Side-chain edits to a minibinder for an Oceanithermus antitoxin-like protein

The target was the antitoxin Xre/MbcA/ParS-like toxin-binding domain-containing protein from Oceanithermus.

Target sequence: MLTPVKELRSKRGRYDTRRIADYLGIPLKQVAEATRVSRQLLYQHPDAPKAQARAAAIERIIADLQTLYGSPEAVRAWMKTPAPVFGDQTAWEMIRLEPQGLEAVEAYVENLKEGNP

Starting binder: MSIREELRIIVRNILEVYKEDPEQFKKILEKYFGDRAEGILEYYKEFDEEEIVDDYEESALDDDPDGEEAIENLLLLHSLVLDYKKKYGLKAQ

Structure prediction before any mutation:
């Protein structure tokens, strides 16, 4: 049941942003925005060390959402559906574009876990 | 000539080979760039000349080892595509 989390790792065990892009069904250029790594660096090195901290956080969000909603399709929909709590942005837009958006999405998902009896 | 104009010439030469002979471009990448080849190919497929020039201009101005490596790799690819153009570019029309 942790298979989707393993799918996000490179052969060297680092988080692989191309696999994150594939999992979420989004362009790799958006993962470059989300991980704060230049496009040309990330395309050449999808598991670049500079991307690892934010890629790890994204992976944790994905893993938590899979636990809550049970399918990759539900996780992808959740990440891409505008929500009032995010000012009608999607969680993915928050992560990519807002300075503290990743932290906000992490906190929101953590509250979902705690409020989900 | 400005660094941006130098980069534009380089990027244009690379994109010309990609567009003229994408299979040979792919083989060049596989031979010289290893695991990075697929990502580099996708990069030149996805972004246009101006976007690519923007990225490398930023790398050239950044005093960061990753920016230096990016420029070195660009120059290597440029030299390889120039070799290809020299051998086969006269057949473009």
């Amino acid at each position: 049941m942790l298979t989707p989390v393993k799918e996000l790792r490179s052969k060297r065990g680092r988080y692989d942003t191309r696999r994150i892009a594939d999992y979420l069904g989004i362009p790799l250029k958006q993962v470059a925005e989300a991980t704060r790594v230049s496009r040309q660096l990330l395309y050449q090195h999808p598991d670049a060390p500079k991307a690892q901290a934010r890629a790890a956080a994204i992976e944790r969000i994905i893993a938590d959402l899979q636990t809550l909603y049970g399918s990759p399709e539900a996780v992808r929909a959740w990440m891409k559906t505008p929500a009032p709590v995010f000012g009608d942005q999607t969680a993915w837009e928050m992560i990519r574009l807002e300075p503290q958006g990743l932290e906000a999405v992490e906190a929101y998902v953590e509250n979902l876990k705690e409020g989900n009896p | 000539m400005s660094i941006r104009e130098e980069l534009r010439i380089i990027v244009r030469n690379i994109l010309e080979v990609y567009k003229e002979d994408p299979e040979q471009f792919k083989k060049i990448l596989e031979k010289y760039f290893g695991d990075r080849a697929e990502g580099i190919l996708e990069y030149y497929k996805e972004f246009d000349e101006e976007e690519i020039v923007d990225d490398y201009e930023e790398s050239a101005l950044d005093d960061d080892p990753d920016g230096e490596e990016a420029i070195e790799n660009l120059l290597l690819l440029h030299s390889l595509v120039l070799d290809y153009k020299k051998k086969y570019g006269l057949k473009a029309q």

Every structure and binding outcome described here was predicted by computation, not measured.

The first variant was Ser59Asp + Gly67Ser. Ser59, on the binder's fourth helix, hydrogen-bonded to target Gln40, while Gly67, on the fifth, had no steady contact. Swapping in the pair was predicted to make a stronger binder, and this became the current lead. Asp59 hydrogen-bonded to both Ser38 and Gln40 of the target, and Ser67 to its Lys50, which also traded a salt bridge with binder Asp66 for one with Asp62. The richer polar network probably helped, though neither edit could be credited alone.

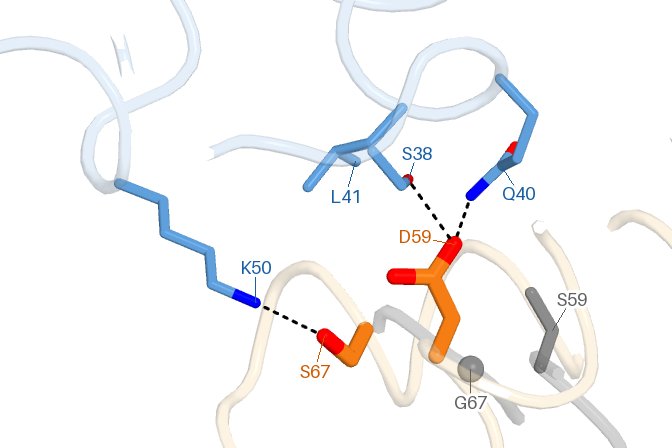
Ser59Asp + Gly67Ser beside target Ser38, Gln40, Leu41 and Lys50, with old side chains in gray, new ones in orange and target residues in blue. Throughout, dashed lines are the polar contacts of just the one model drawn; some don't hold up in repeat predictions, and the text doesn't count them.

Tyr43Phe removed the hydroxyl from a ring on the binder's third helix that lay against Arg39, Gln40 and the target's own Tyr43. Incorporating it boosted predicted affinity, and the edit was carried forward. Phenylalanine kept the same partners, while binder Arg36 gained a hydrogen bond to target Gln44 and binder Asp55 one to the backbone of target Arg39. The ring seemed to do the work, and the hydroxyl may have been costly to bury.

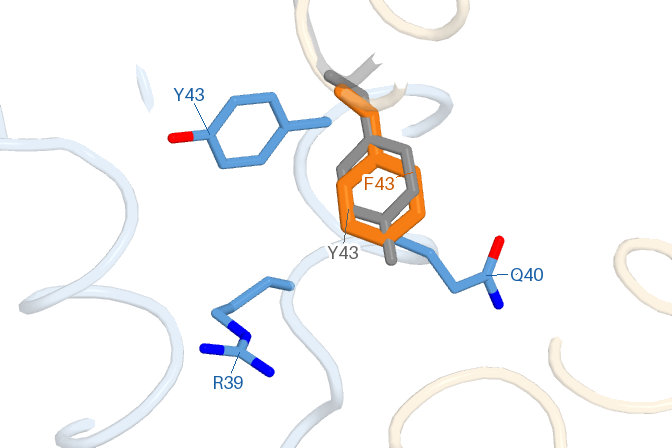
Tyr43Phe with target Arg39, Gln40 and Tyr43.

Asp66Leu replaced a fifth-helix residue that rested against target Leu41, Pro49 and Lys50 and hydrogen-bonded to the Lys50 backbone. With this edit, the modelled hold on the target loosened sharply, and the current lead stayed. Leucine still met Leu41 but otherwise shifted to target His45 and Ala48, and binder Arg36 lost touch with Gln44. Despite its hydrophobic neighbours, the site apparently needed the backbone hydrogen bond, which a leucine side chain cannot make.

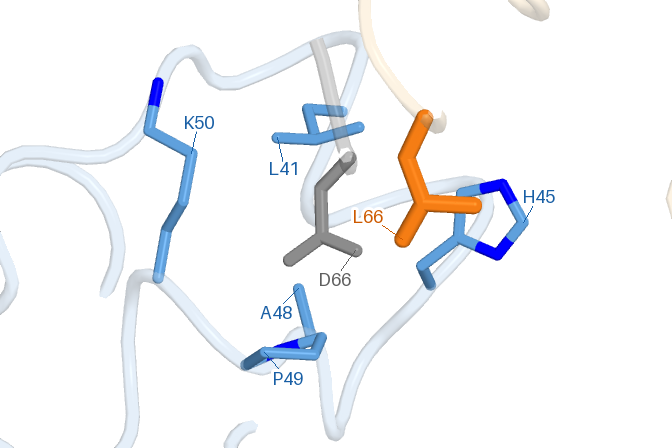
Asp66Leu among target Leu41, His45, Ala48, Pro49 and Lys50.

Next came Leu15Phe + Ile52Ala + Glu58Gln. Leu15, on the binder's first helix, and Ile52, on the fourth, had no lasting contact with the target, while Glu58 leaned on target Ser38. Swapping in all three gave a stronger binder in the prediction, and the variant became the current lead. Gln58 still leaned on Ser38, and the other two stayed clear of the target, so contacts did not explain the gain. Altered packing within the binder, or one less charge on an acidic helix, may have contributed.

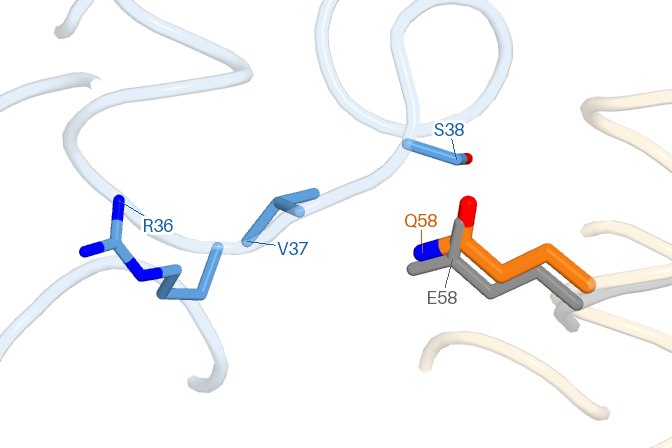
Glu58Gln near target Arg36, Val37 and Ser38.

Glu46Ala shortened a third-helix side chain that both lay against target Tyr43 and hydrogen-bonded to it. Incorporating it greatly reduced predicted affinity, and it was dropped. Alanine scarcely reached the tyrosine, binder Phe43 lost contact with target Arg39, and binder Arg36 lost its hydrogen bond to Gln44. Glutamate's length and its carboxylate probably helped seat the whole helix.

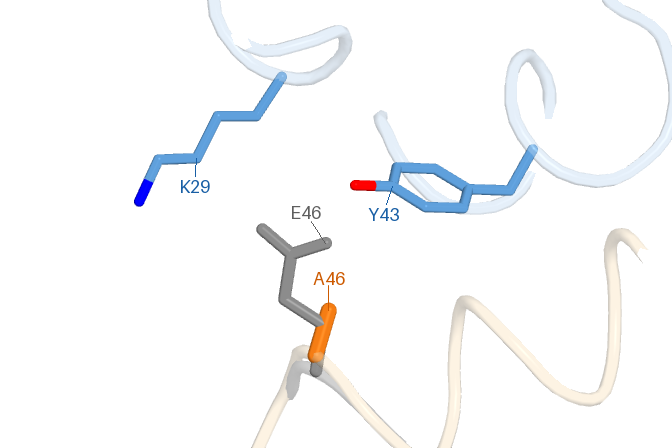
Glu46Ala with target Lys29 and Tyr43.

Gln58His put a ring in place of the glutamine resting on target Ser38. With it, the predicted hold loosened, so Gln58 was retained. Histidine only grazed Ser38 and Lys50 of the target, and a new salt bridge from binder Asp64 to Lys50 did not compensate. The flexible glutamine may simply have fitted against the serine better.

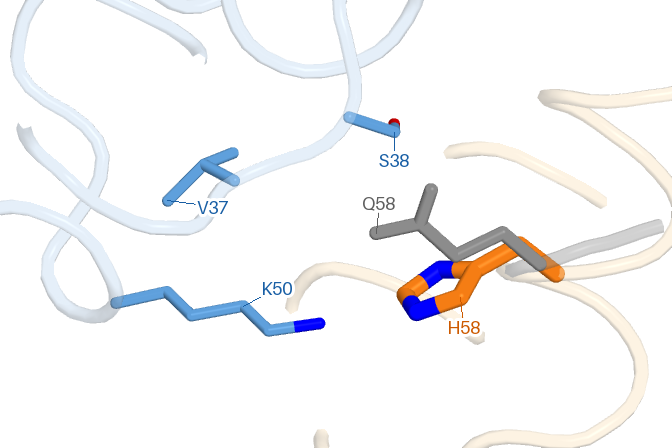
Gln58His near target Val37, Ser38 and Lys50.

Gly34Lys + Arg36Asn + Phe47Thr altered the third helix and its flanking loops. Binder Gly34 had no steady partner, Arg36 lay along target Gln44 and His45 and hydrogen-bonded to both, and Phe47 sat against target Lys29, Arg39 and Tyr43. Swapping in the three left a far weaker predicted binder, which was set aside. No reliable bound arrangement emerged. Shrinking two large contact residues was a plausible cause, but the loss of a flexible loop glycine could also have mattered.

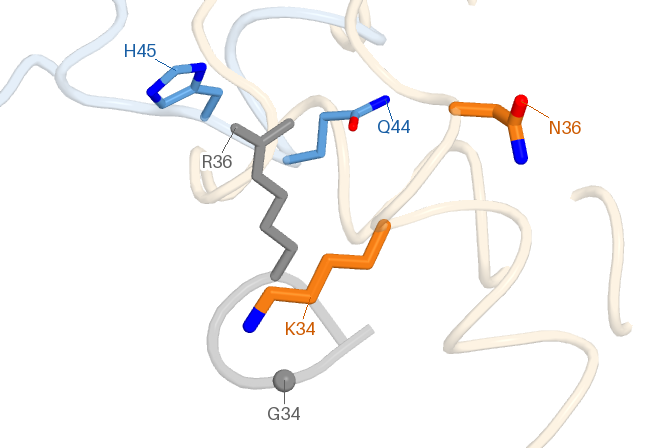
Arg36Asn and Gly34Lys, overlaid on the current lead's pose, with target Gln44 and His45.

Arg36His + Phe47Leu changed the same arginine, at target Gln44 and His45, and the same phenylalanine, at target Lys29, Arg39 and Tyr43. Incorporating the pair cut predicted affinity steeply, and the current lead stood. Again the binder could not be placed with confidence, this time with Gly34 intact. Histidine lacks arginine's reach and leucine lacks a flat aromatic face, and either shortfall might have been responsible.

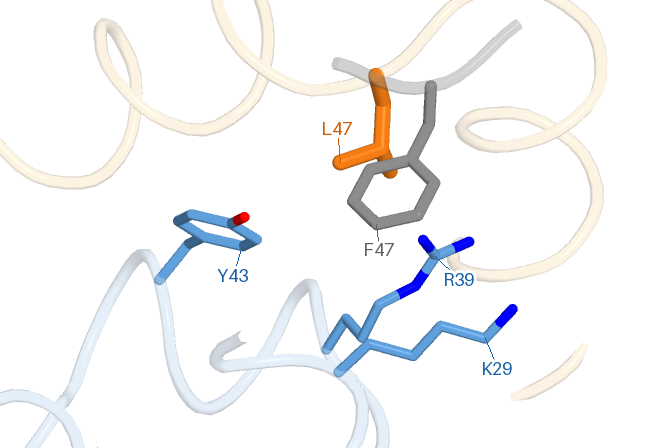
Phe47Leu with target Lys29, Arg39 and Tyr43.

Asp66Tyr returned to the binder aspartate that touched target Leu41 and Pro49 and bonded to the Lys50 backbone. With tyrosine there, the computed hold became much looser, and the edit was not kept. The ring met target His45 and Pro49 and hydrogen-bonded to Arg14, but it left Leu41 and Lys50. Binder Ser67 also lost its bond to Lys50, and Arg36 its contact with Gln44. As with leucine, new contacts seemed a poor exchange for a compact anchor on the backbone.

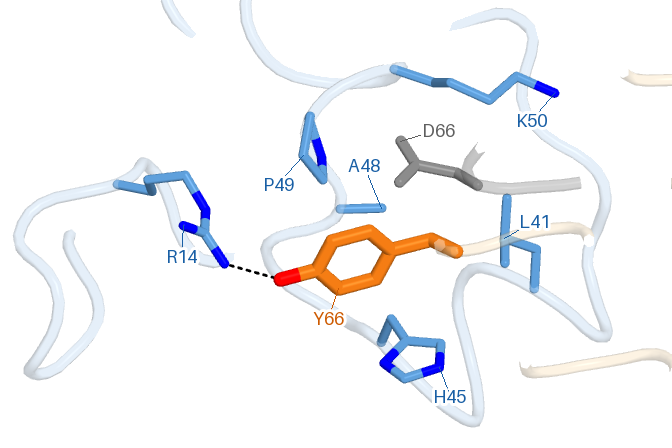
Asp66Tyr among target Arg14, Leu41, His45, Ala48, Pro49 and Lys50.

Arg36Lys + Ala70Ser exchanged the binder arginine bonded to target Gln44 and His45, along with a fifth-helix alanine touching target Leu41. Swapping them in was predicted to leave an about equally good binder, so the current lead was unchanged. Lys36 lay against Gln44 without the arginine's hydrogen bonds, while Ser70 hydrogen-bonded to target Gln40. A long, positive side chain may have sufficed at position 36, or the serine may have offset a loss.

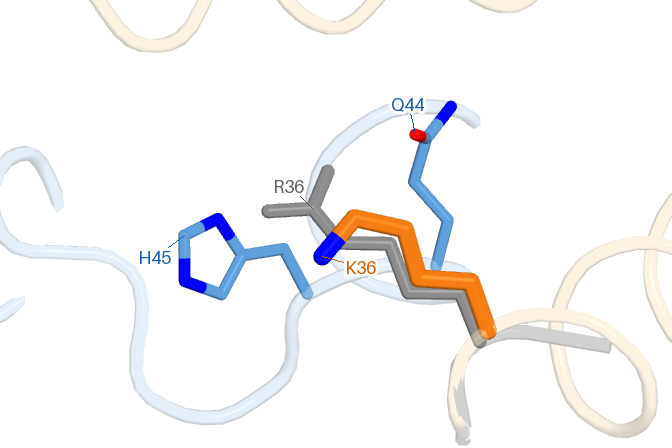
Arg36Lys beside target Gln44 and His45.

Arg36Gln + Asp59Arg paired another change to that arginine with a charge reversal at the binder aspartate bonded to target Ser38 and Gln40. Incorporating both lowered predicted affinity severely, and neither was adopted. The prediction settled on no dependable complex. Arginine at 59 would bring bulk and positive charge near target Arg39 and Lys50, a likely mismatch, although the effect of Gln36 could not be separated from it.

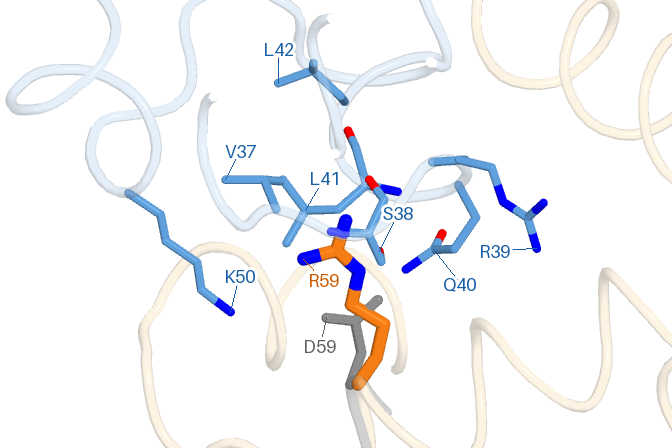
Asp59Arg, overlaid on the current lead's pose, with target Val37 through Leu42 and Lys50.

Ser67Asp put an acid in place of the binder serine that hydrogen-bonded to target Lys50. With this edit, the expected hold slackened drastically, and Ser67 stayed. No trustworthy binding position was found, although an aspartate beside a lysine might have looked attractive. The binder already had aspartates at 59, 62, 64 and 66, so another may have brought repulsion or lacked room.

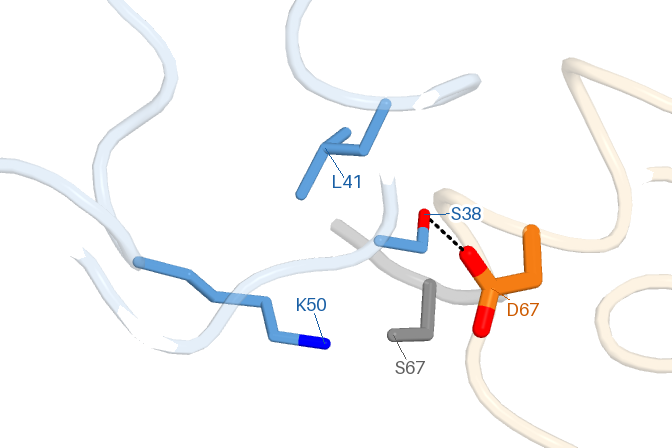
Ser67Asp near target Ser38, Leu41 and Lys50.

Phe43Arg replaced the binder ring nestled against target Arg39, Gln40 and Tyr43. Swapping in arginine made a much weaker binder in the model, and the edit was discarded. The complex lost any well-defined arrangement. Both tyrosine and phenylalanine had fitted here, so the site probably needed an aromatic surface, and a positive charge beside target Arg39 may have added to the cost.

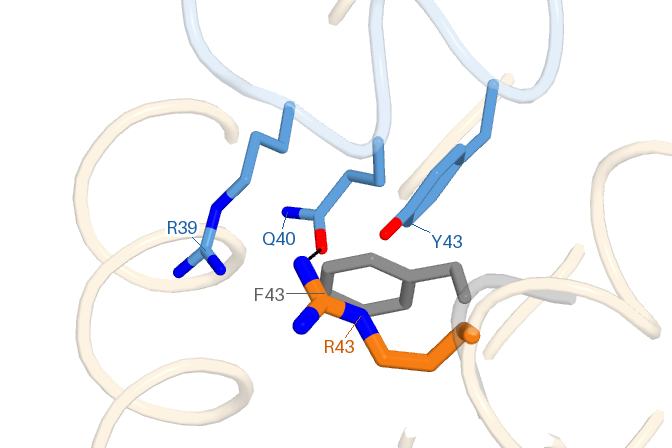
Phe43Arg with target Arg39, Gln40 and Tyr43.

Phe43Tyr + Asp59Glu + Ser67Ala revisited three binder residues: the ring against target Arg39, Gln40 and Tyr43, the aspartate bonded to Ser38 and Gln40, and the serine bonded to Lys50. Incorporating the set reduced predicted affinity substantially, leaving the current lead in place. The restored tyrosine kept the ring's partners, but Glu59 hydrogen-bonded only to Ser38 and merely touched Gln40, and Ala67 had no steady contact. The hydroxyl had already been disfavored on its own, and the two lost hydrogen bonds probably compounded the penalty.

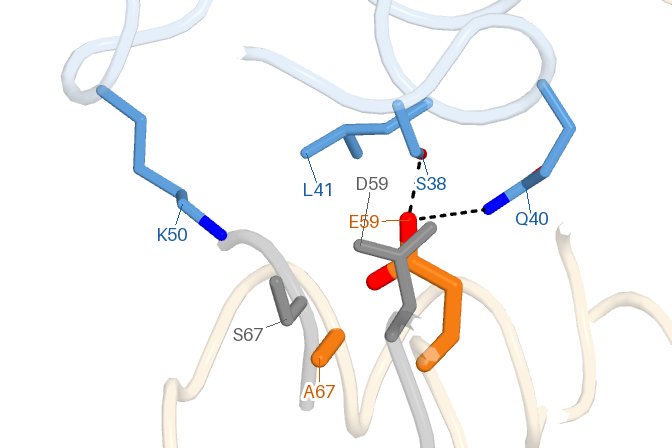
Asp59Glu and Ser67Ala with target Ser38, Gln40, Leu41 and Lys50.

Gly39Ser added a side chain where the binder's third helix just brushed target Arg18, Tyr43 and Gln44. With it, the predicted hold loosened greatly, so glycine was retained. Serine formed hydrogen bonds to Arg18 and the Tyr43 backbone, but binder Arg36 gave up its former grip on Gln44 and bonded to that residue's backbone instead. Even a small side chain may have disturbed the close approach of the helix.

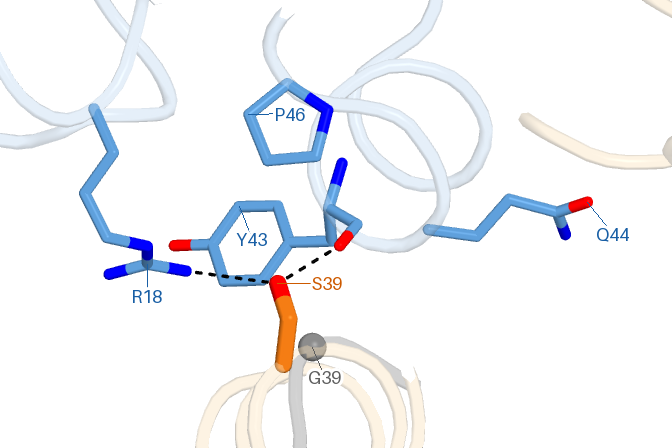
Gly39Ser near target Arg18, Tyr43, Gln44 and Pro46.

Glu46Lys + Glu51Lys + Asp55Gly removed three binder acids. Glu46 bonded to target Tyr43, and Glu51, on the fourth helix, grazed target Arg39. Asp55 lay against target Ser38, Arg39 and Gln40, hydrogen-bonding to the backbone of the latter two and forming a salt bridge with Arg39. Swapping in the three was predicted to give a far weaker binder, and the current lead remained. No credible bound structure resulted. Lost anchors and new positive charges facing a basic surface were likely causes, though their shares were unknown.

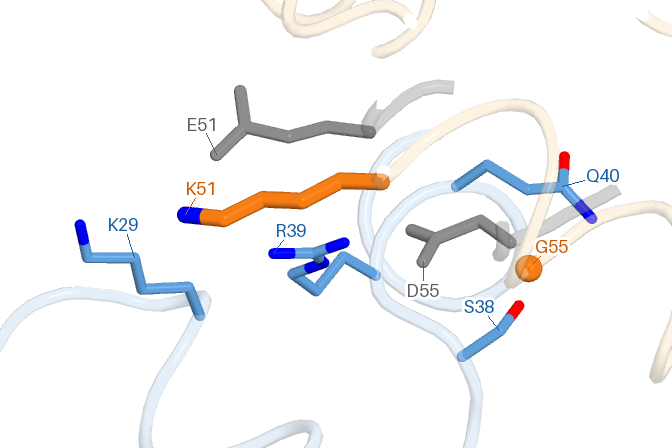
Asp55Gly and Glu51Lys, overlaid on the current lead's pose, with target Lys29, Ser38, Arg39 and Gln40.

The best design overall carried Leu15Phe + Tyr43Phe + Ile52Ala + Glu58Gln + Ser59Asp + Gly67Ser. It was predicted to bind far better than the starting design, with a confidently modelled interface.

Final binder: MSIREELRIIVRNIFEVYKEDPEQFKKILEKYFGDRAEGILEFYKEFDEEEAVDDYEQDALDDDPDSEEAIENLLLLHSLVLDYKKKYGLKAQ

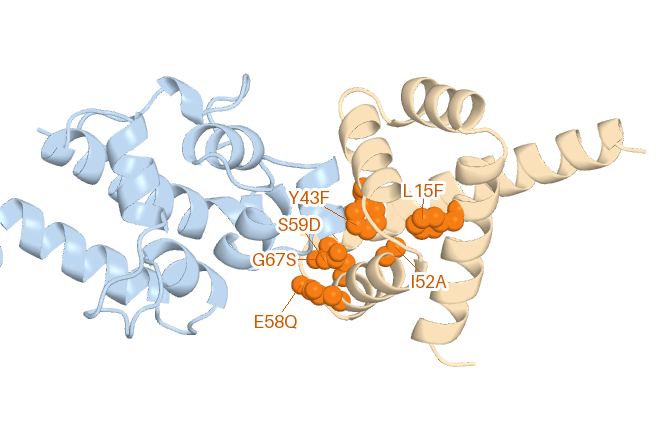
The whole final complex, with the target in pale blue, the binder in pale orange and the side chains that differ from the start as orange spheres.

The predictions favored a binder that covered target Arg39, Gln40 and Tyr43 with aromatic rings and surrounded them with well-placed polar groups. Single edits supported phenylalanine at binder position 43, glutamate at 46 for target Tyr43, glycine at 39, glutamine over histidine at 58, and aspartate at 66 with serine at 67 for target Lys50. Combined edits suggested, less firmly, keeping Phe47, Asp55 for target Arg39, Asp59 for target Ser38 and Gln40, and a long basic residue at 36 for target Gln44.

The predictions disfavored positive charge near target Arg39, larger hydrophobic or aromatic residues at binder position 66, another acid at 67, and even a small side chain at 39. New hydrogen bonds or salt bridges were no guarantee of better predicted binding when they came at the expense of existing contacts.